Scientist: The target is cell division protein ZipA from a Xanthomonadales bacterium: MGYEKIVTLFIHAKDGQQFDWYMINTAAEKVGLEFGKDNIFHRYNGFGDDKQLIFLVANMLKPGVFQPDLRTTGLVFIMTLPATMPALDMWDTMFPVGERMAELLGGKLTDENHHIFSRQRIASMREEMREFDHQHHS

The starting nanobody, numbered sequentially, is: EVQLVESGGGVVQPGGSLRLSCVASRITIRLTVMAWYRQTPGNQRDWLATIFPFGNTNYADSVKGRFTVSRDNAKNTVYLQMNSLRPEDTALYYCRDIFRGYWGQGTLVTVSS

Predicted starting complex, target first:
């Protein structure tokens, strides 16, 4: 039995700024996220009944979701492993969306320790995903 | 194979309380997003509450303030505390791992005078 892993990215508003619903929803639409009845954004692979959840995007602050009058200073992207697709493919979908969304919002993309992603860190993350896939042989 | 087992349903008077449990096996509930749903006859399953890996929670307007989702990571169990129950809360209640799409069997709650 393999091990389980949660992989996250964060977008932080710059000092003194907030993201409002209009900003978040507009950015989410541009990067192909779907807003669900549970008030969070989802990214699927595929269409219709065959689609698979790759990652979700939630509010970093309470209550963890989005509402039309909500303002926040942060977003969190979540993918969980193992999944029905390779971890590297999931990361290669989630990370560029995180980068683009941070750009659209004028925010800063970080890991869970508030560190920005250097080229070395990005390569390390991709290697972690490759290693996960080798250990789980999907 | 992942398995989710709901329990704690039953018959209760209006205004009463119940606590539902969802015991998970072969997944770690702290490492995924868990949610509660309910279904009344002839209708689709309705989302009620979500608990995130970080512990944040969210609720549908119809249950906000009356229901509380929580978890016990050591028992790999998610709970739904239901207070101030109303007849319209009568339903089959399900827990779900939203990433993997697994559903439990459901536990029946009947709120009746």
């Amino acid at each position: 039995m393999g091990y389980e892993k949660i992989v996250t990215l964060f977008i932080h508003a710059k000092d003194g700024q907030q993201f409002d619903w209009y900003m978040i929803n507009t950015a989410a639409e541009k990067v192909g996220l779907e807003f669900g009845k549970d008030n969070i954004f989802h990214r699927y692979n595929g269409f219709g009944d065959d689609k698979q959840l790759i990652f979700l995007v939630a509010n970093m602050l309470k209550p963890g979701v989005f509402q039309p009058d909500l303002r926040t200073t942060g977003l969190v992207f979540i993918m969980t492993l193992p999944a029905t697709m390779p971890a590297l493919d999931m990361w290669d979908t989630m990370f560029p969306v995180g980068e683009r969304m941070a750009e659209l919002l004028g925010g800063k993309l970080t890991d869970e320790n508030h560190h920005i992603f250097s080229r070395q860190r990005i390569a390390s993350m991709r290697e972690e995903m490759r290693e996960f896939d080798h250990q789980h042989h999907s | 194979e992942v398995q989710l087992v709901e329990s704690g349903g039953g018959v209760v008077q209006p205004g009463g309380s119940l606590r539902l449990s969802c015991v998970a096996s072969r997944i770690t509930i702290r490492l995924t997003v868990m949610a509660w749903y309910r279904q009344t006859p002839g209708n689709q399953r309705d989302w009620l509450a979500t608990i995130f890996p970080f512990g944040n929670t969210n609720y549908a307007d119809s249950v906000k303030g009356r229901f509380t989702v929580s978890r016990d990571n050591a028992k790999n169990t998610v709970y739904l505390q239901m207070n101030s129950l109303r007849p319209e809360d009568t339903a089959l209640y399900y827990c779900r791992d939203i990433f993997r799409g697994y559903w439990g069997q459901g536990t029946l709650v009947t709120v009746s005078s």

Colleague: Every structure and outcome here comes from computed comparisons, not measurements.

Scientist: Should I expect the nanobody swaps Leu31→Ala/Phe99→Trp to boost binding?

Colleague: No, expect a large decline. In the starting design, Leu31 in CDR1 rests against target Glu4 and Ile6, while Phe99 in CDR3 meets target Leu53, Phe55, Leu56, Ile78, Met79 and Thr80. The variant has no reliable pose, and neither swap can be blamed separately.

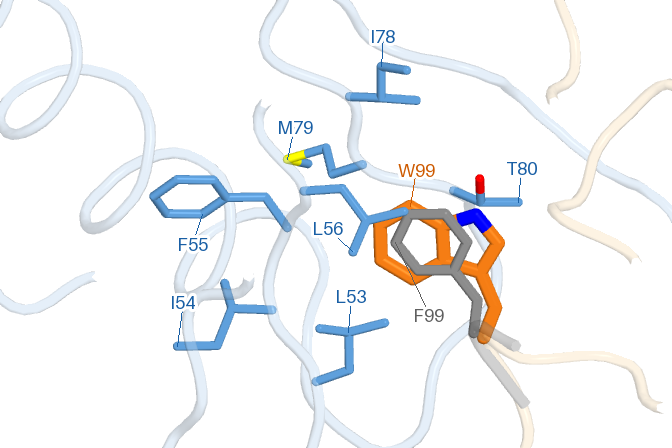
Phe99→Trp, old side chain gray and new orange, with target residues including Leu53, Phe55 and Ile78 in blue. Each close-up shows one of several predicted models, with close polar atoms joined by dashes; the text goes by what most predictions agree on, which may be fewer bonds.

Scientist: Is Phe99→Tyr an upgrade or a downgrade?

Colleague: A large predicted downgrade, again without a trustworthy pose. Tyrosine adds only a hydroxyl, which this largely hydrophobic patch may have no room or partner for.

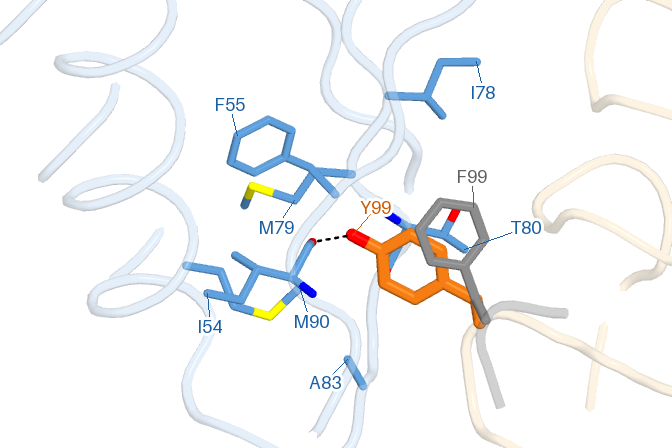
Phe99→Tyr beside target Phe55, Ile78, Met79 and Thr80.

Scientist: Does Arg100→Lys bring about stronger binding?

Colleague: Yes, stronger binding is predicted. Arg100 in CDR3 hydrogen-bonds to the target's Pro82 backbone. Lysine instead bonds to the target's Met1 backbone, lies against its Tyr3 and bonds to that residue through its own backbone. Binder Ile27, Leu31 and Thr32 also gather around Tyr3, which plausibly outweighs the hydrogen bonds lost from binder Thr28 and Asn58. This becomes the parent, the design that further swaps build on.

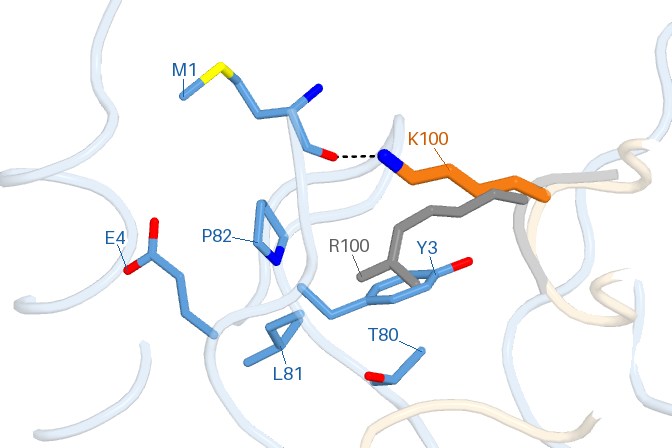
Arg100→Lys with target Met1, Tyr3 and Pro82.

Scientist: Should I expect Leu31→Ala alone to help?

Colleague: No, expect weaker binding. Leucine touches target Tyr3, Glu4 and Ile6, and its backbone bonds to target Thr80. Alanine keeps only Glu4, the pose shifts, and binder Ile27 and Thr32 leave Tyr3. A methyl group seems too small to hold CDR1 in place.

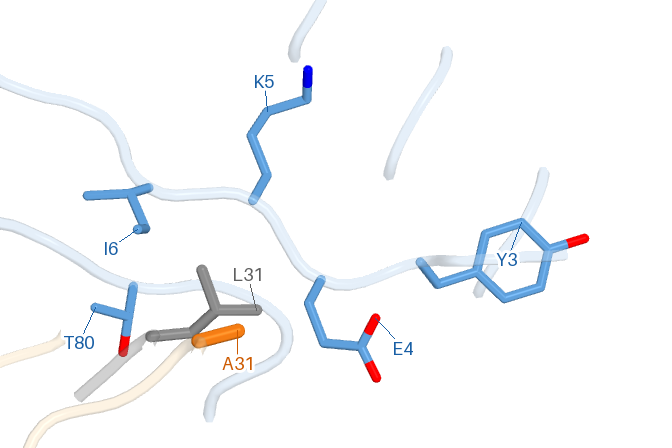
Leu31→Ala near target Tyr3, Glu4, Ile6 and Thr80.

Scientist: Is Asp97→Ser an upgrade or a downgrade?

Colleague: A steep downgrade in the prediction, with no dependable pose. Asp97 in CDR3 both touches and hydrogen-bonds to target Tyr3. Serine, shorter and uncharged, probably cannot take over that hold.

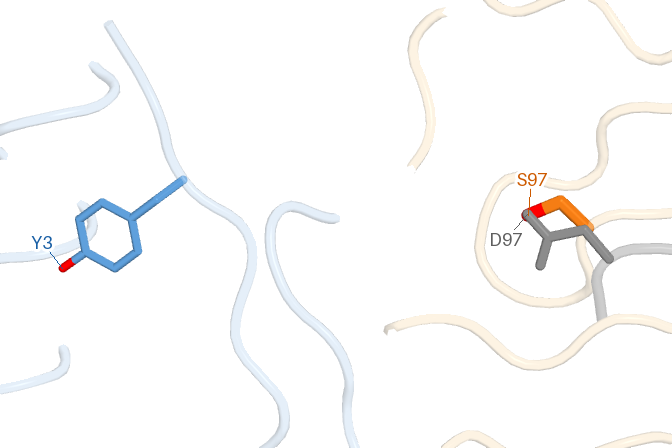
Asp97→Ser beside target Tyr3.

Scientist: Does Leu31→Arg strengthen binding?

Colleague: No, predicted binding weakens sharply. Arginine keeps leucine's contacts with target Glu4, Ile6 and Thr80, and adds a hydrogen bond to the Glu4 backbone. But it loses target Tyr3, binder Lys100 loses its backbone bond there, and binder Asn56 lets go of target Asn59. A charge beside hydrophobic Ile6 may also be costly.

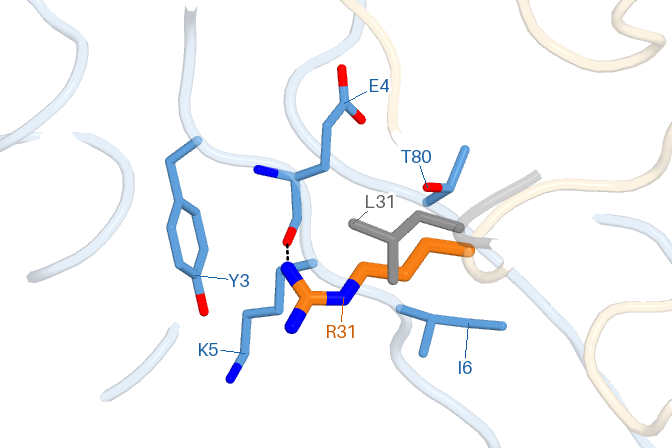
Leu31→Arg among target Tyr3, Glu4, Ile6 and Thr80.

Scientist: Should I expect a boost from Leu31→Phe/Phe99→Met?

Colleague: No, expect about the same binding, so the parent stays. Phe31 touches target Glu4, Lys5 and Ile6 but gives up Tyr3 and Thr80. Met99 retains target Leu53, Leu56 and Thr80 while losing Ile78 and Met79. Elsewhere, hydrogen bonds to target Glu4 and Pro82 return, perhaps compensating. Both replacements are hydrophobic, which may be why the pair is tolerated.

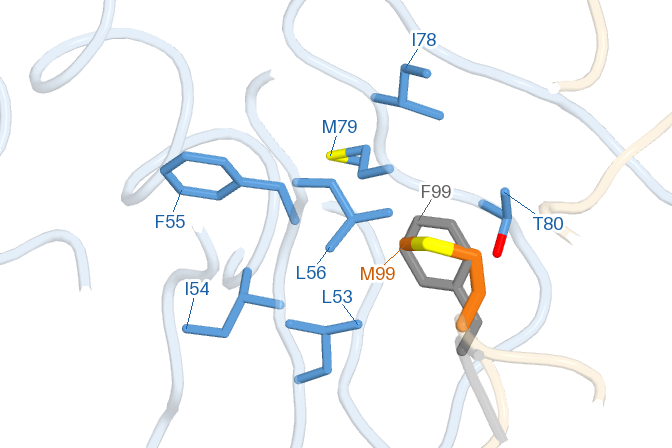
Phe99→Met with target Leu53, Leu56, Ile78 and Thr80.

Scientist: Is Leu31→Tyr/Phe99→Glu an upgrade or a downgrade?

Colleague: A large computed downgrade, leaving no credible pose. Burying a carboxylate among the target's Leu53, Leu56 and Ile78 would be expensive, though the tyrosine replacing Leu31 could contribute too.

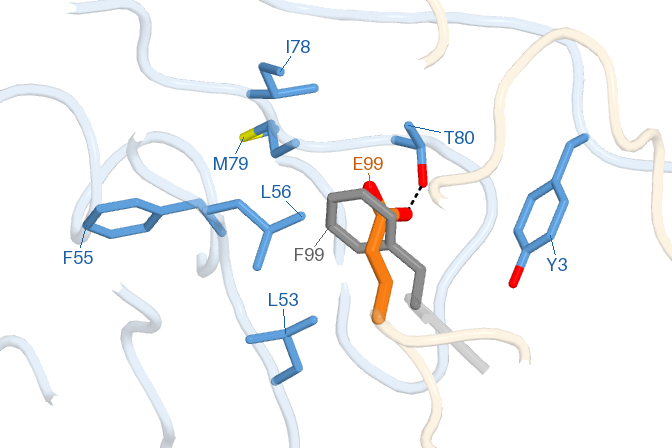
Phe99→Glu near target Leu53, Leu56 and Ile78.

Scientist: Does Thr50→Ser give stronger binding?

Colleague: No, it is predicted to be much weaker. Thr50 in CDR2 only grazes target Asp38, and serine makes no consistent contact. Binder Asn56 also loses its bond to target Asn59, but these small changes don't explain so large a drop.

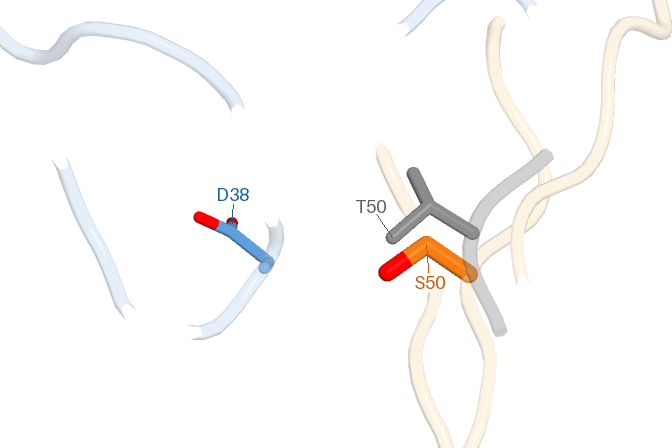
Thr50→Ser beside target Asp38.

Scientist: Should I expect Ile27→Asp/Phe54→Met to boost binding?

Colleague: Yes, a boost is likely. In CDR1, Asp27 lies against target Tyr3 as isoleucine does. In CDR2, Phe54 touches target Thr8, whereas flexible methionine reaches the hydrophobic strand residues Val76 and Ile78. Binder Thr32 gains a hydrogen bond to Tyr3, while the bond from binder Asn56 to target Asn59 goes. Either swap could be responsible, and both enter the parent.

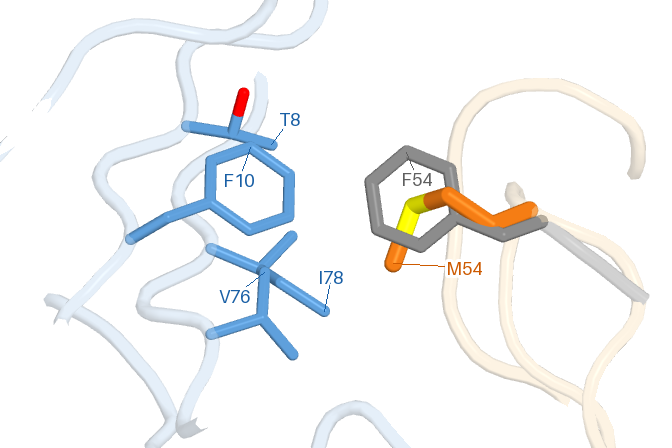
Phe54→Met with target Thr8, Val76 and Ile78.

Scientist: Is Leu31→Asn/Phe99→Leu an upgrade or a downgrade?

Colleague: A severe predicted downgrade, with no reliable pose. Asparagine would put a polar amide by target Ile6, and leucine may cover the target patch around Leu56 and Ile78 less well than a ring. Their effects can't be separated.

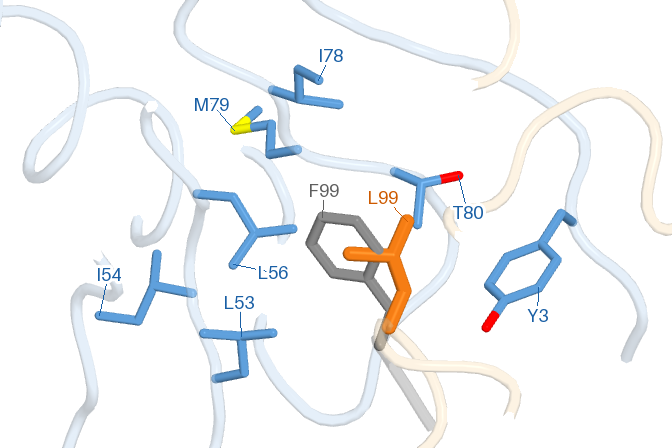
Phe99→Leu, overlaid on the parent's pose, near target Leu53, Leu56 and Ile78.

Scientist: Does Phe52→Val/Phe99→Tyr strengthen binding?

Colleague: No, modelled binding falls steeply and the pose is uncertain. Phe52 in CDR2 rests on target Ile40, Ala58 and Ile78, which valine might not span. But Tyr99 is already damaging alone in the starting design, so this says little about valine.

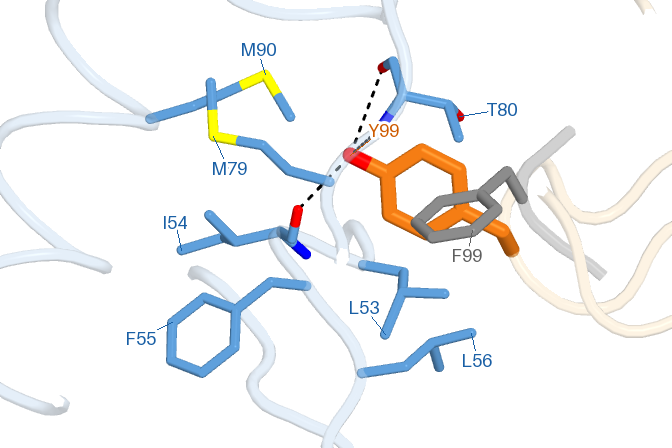
Phe99→Tyr among target Leu53, Phe55, Leu56 and Met79.

Scientist: Should I expect Phe52→Tyr to help?

Colleague: No, expect a large decline, with no convincing pose. As at binder position 99, one added hydroxyl is enough. The nonpolar side chains of target Ile40, Ala58 and Ile78 presumably offer it no partner.

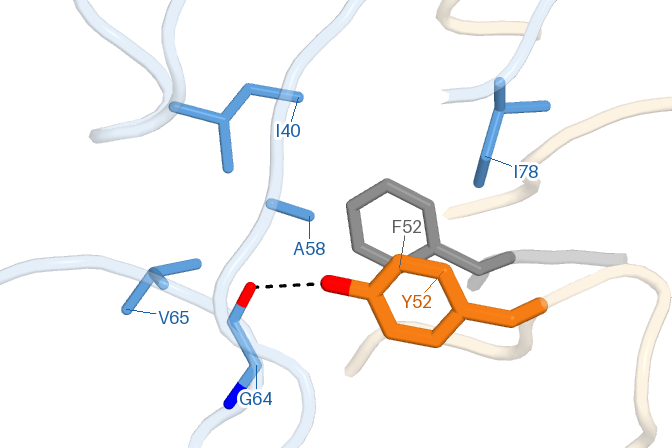
Phe52→Tyr with target Ile40, Ala58 and Ile78.

Scientist: Is Thr32→Val/Ile98→Val an upgrade or a downgrade?

Colleague: A large predicted downgrade. Thr32 touches and hydrogen-bonds to target Tyr3, but valine, lacking the hydroxyl, merely brushes target Thr80. Shortening Ile98 trades contact with target Leu56 for a faint touch on Leu53. Binder Asp27 also leaves Tyr3, and binder Leu31 loses its bond to Thr80. Both swaps shed contacts, so either may matter.

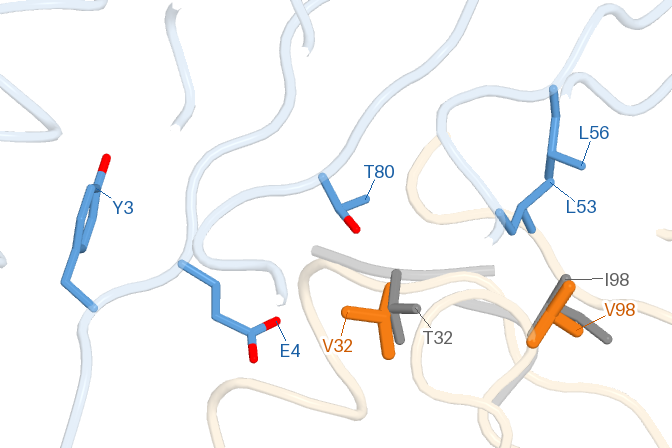
Thr32→Val/Ile98→Val near target Tyr3, Leu53, Leu56 and Thr80.

Scientist: Does Asn58→Gly/Asp97→Glu bring about stronger binding?

Colleague: Yes, much stronger binding is predicted, and both swaps are kept. Asn58 in CDR2 hydrogen-bonds to the backbone of target Gly64 and Val65, while glycine hardly touches Val65. Yet binder Phe52 now reaches Val65, and binder Asn56 bonds to the backbone of target Asn59 and Leu61. Glu97 keeps aspartate's contact and hydrogen bond with target Tyr3, though binder Thr32 loses its bond there. Glycine may let CDR2 settle closer, or glutamate's reach may suit Tyr3 better; neither is tested alone.

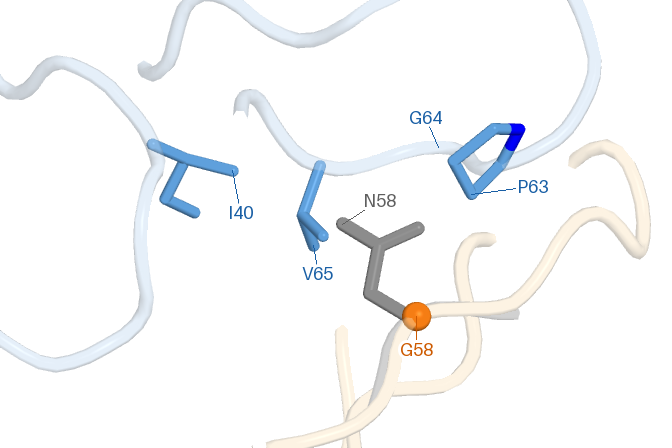
Asn58→Gly beside target Pro63, Gly64 and Val65.

Scientist: Which design comes out best overall?

Colleague: That one, carrying Ile27→Asp/Phe54→Met/Asn58→Gly/Asp97→Glu/Arg100→Lys. It has a confidently modelled interface and far better predicted binding than the start: EVQLVESGGGVVQPGGSLRLSCVASRDTIRLTVMAWYRQTPGNQRDWLATIFPMGNTGYADSVKGRFTVSRDNAKNTVYLQMNSLRPEDTALYYCREIFKGYWGQGTLVTVSS

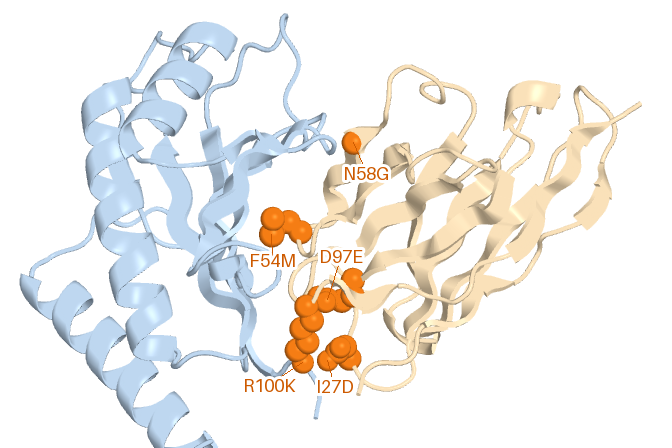
The final complex, target pale blue and binder pale orange, with side chains that differ from the start as orange spheres.

Scientist: So what does this target want from a binder?

Colleague: The predictions favor hydrophobic side chains on its strands: binder Phe99 on the patch around Leu56 and Ile78, Phe52 on Ile40 and Ala58, and Leu31 by Ile6. Met54, introduced together with Asp27, extends that cover to target Val76.

They also favor surrounding target Tyr3 with binder Asp27, Thr32, Lys100 and an acidic residue at 97. Against the target loop around Gly64, they favor Gly58, as paired with Glu97, with binder Asn56 and Thr57 supplying hydrogen bonds to the target's backbone.

In the binder, they argue against tyrosine at 52 or 99, alanine or arginine at 31, serine at 50 or 97, and valines together at 32 and 98. Even a swap that looks conservative can carry a large predicted cost.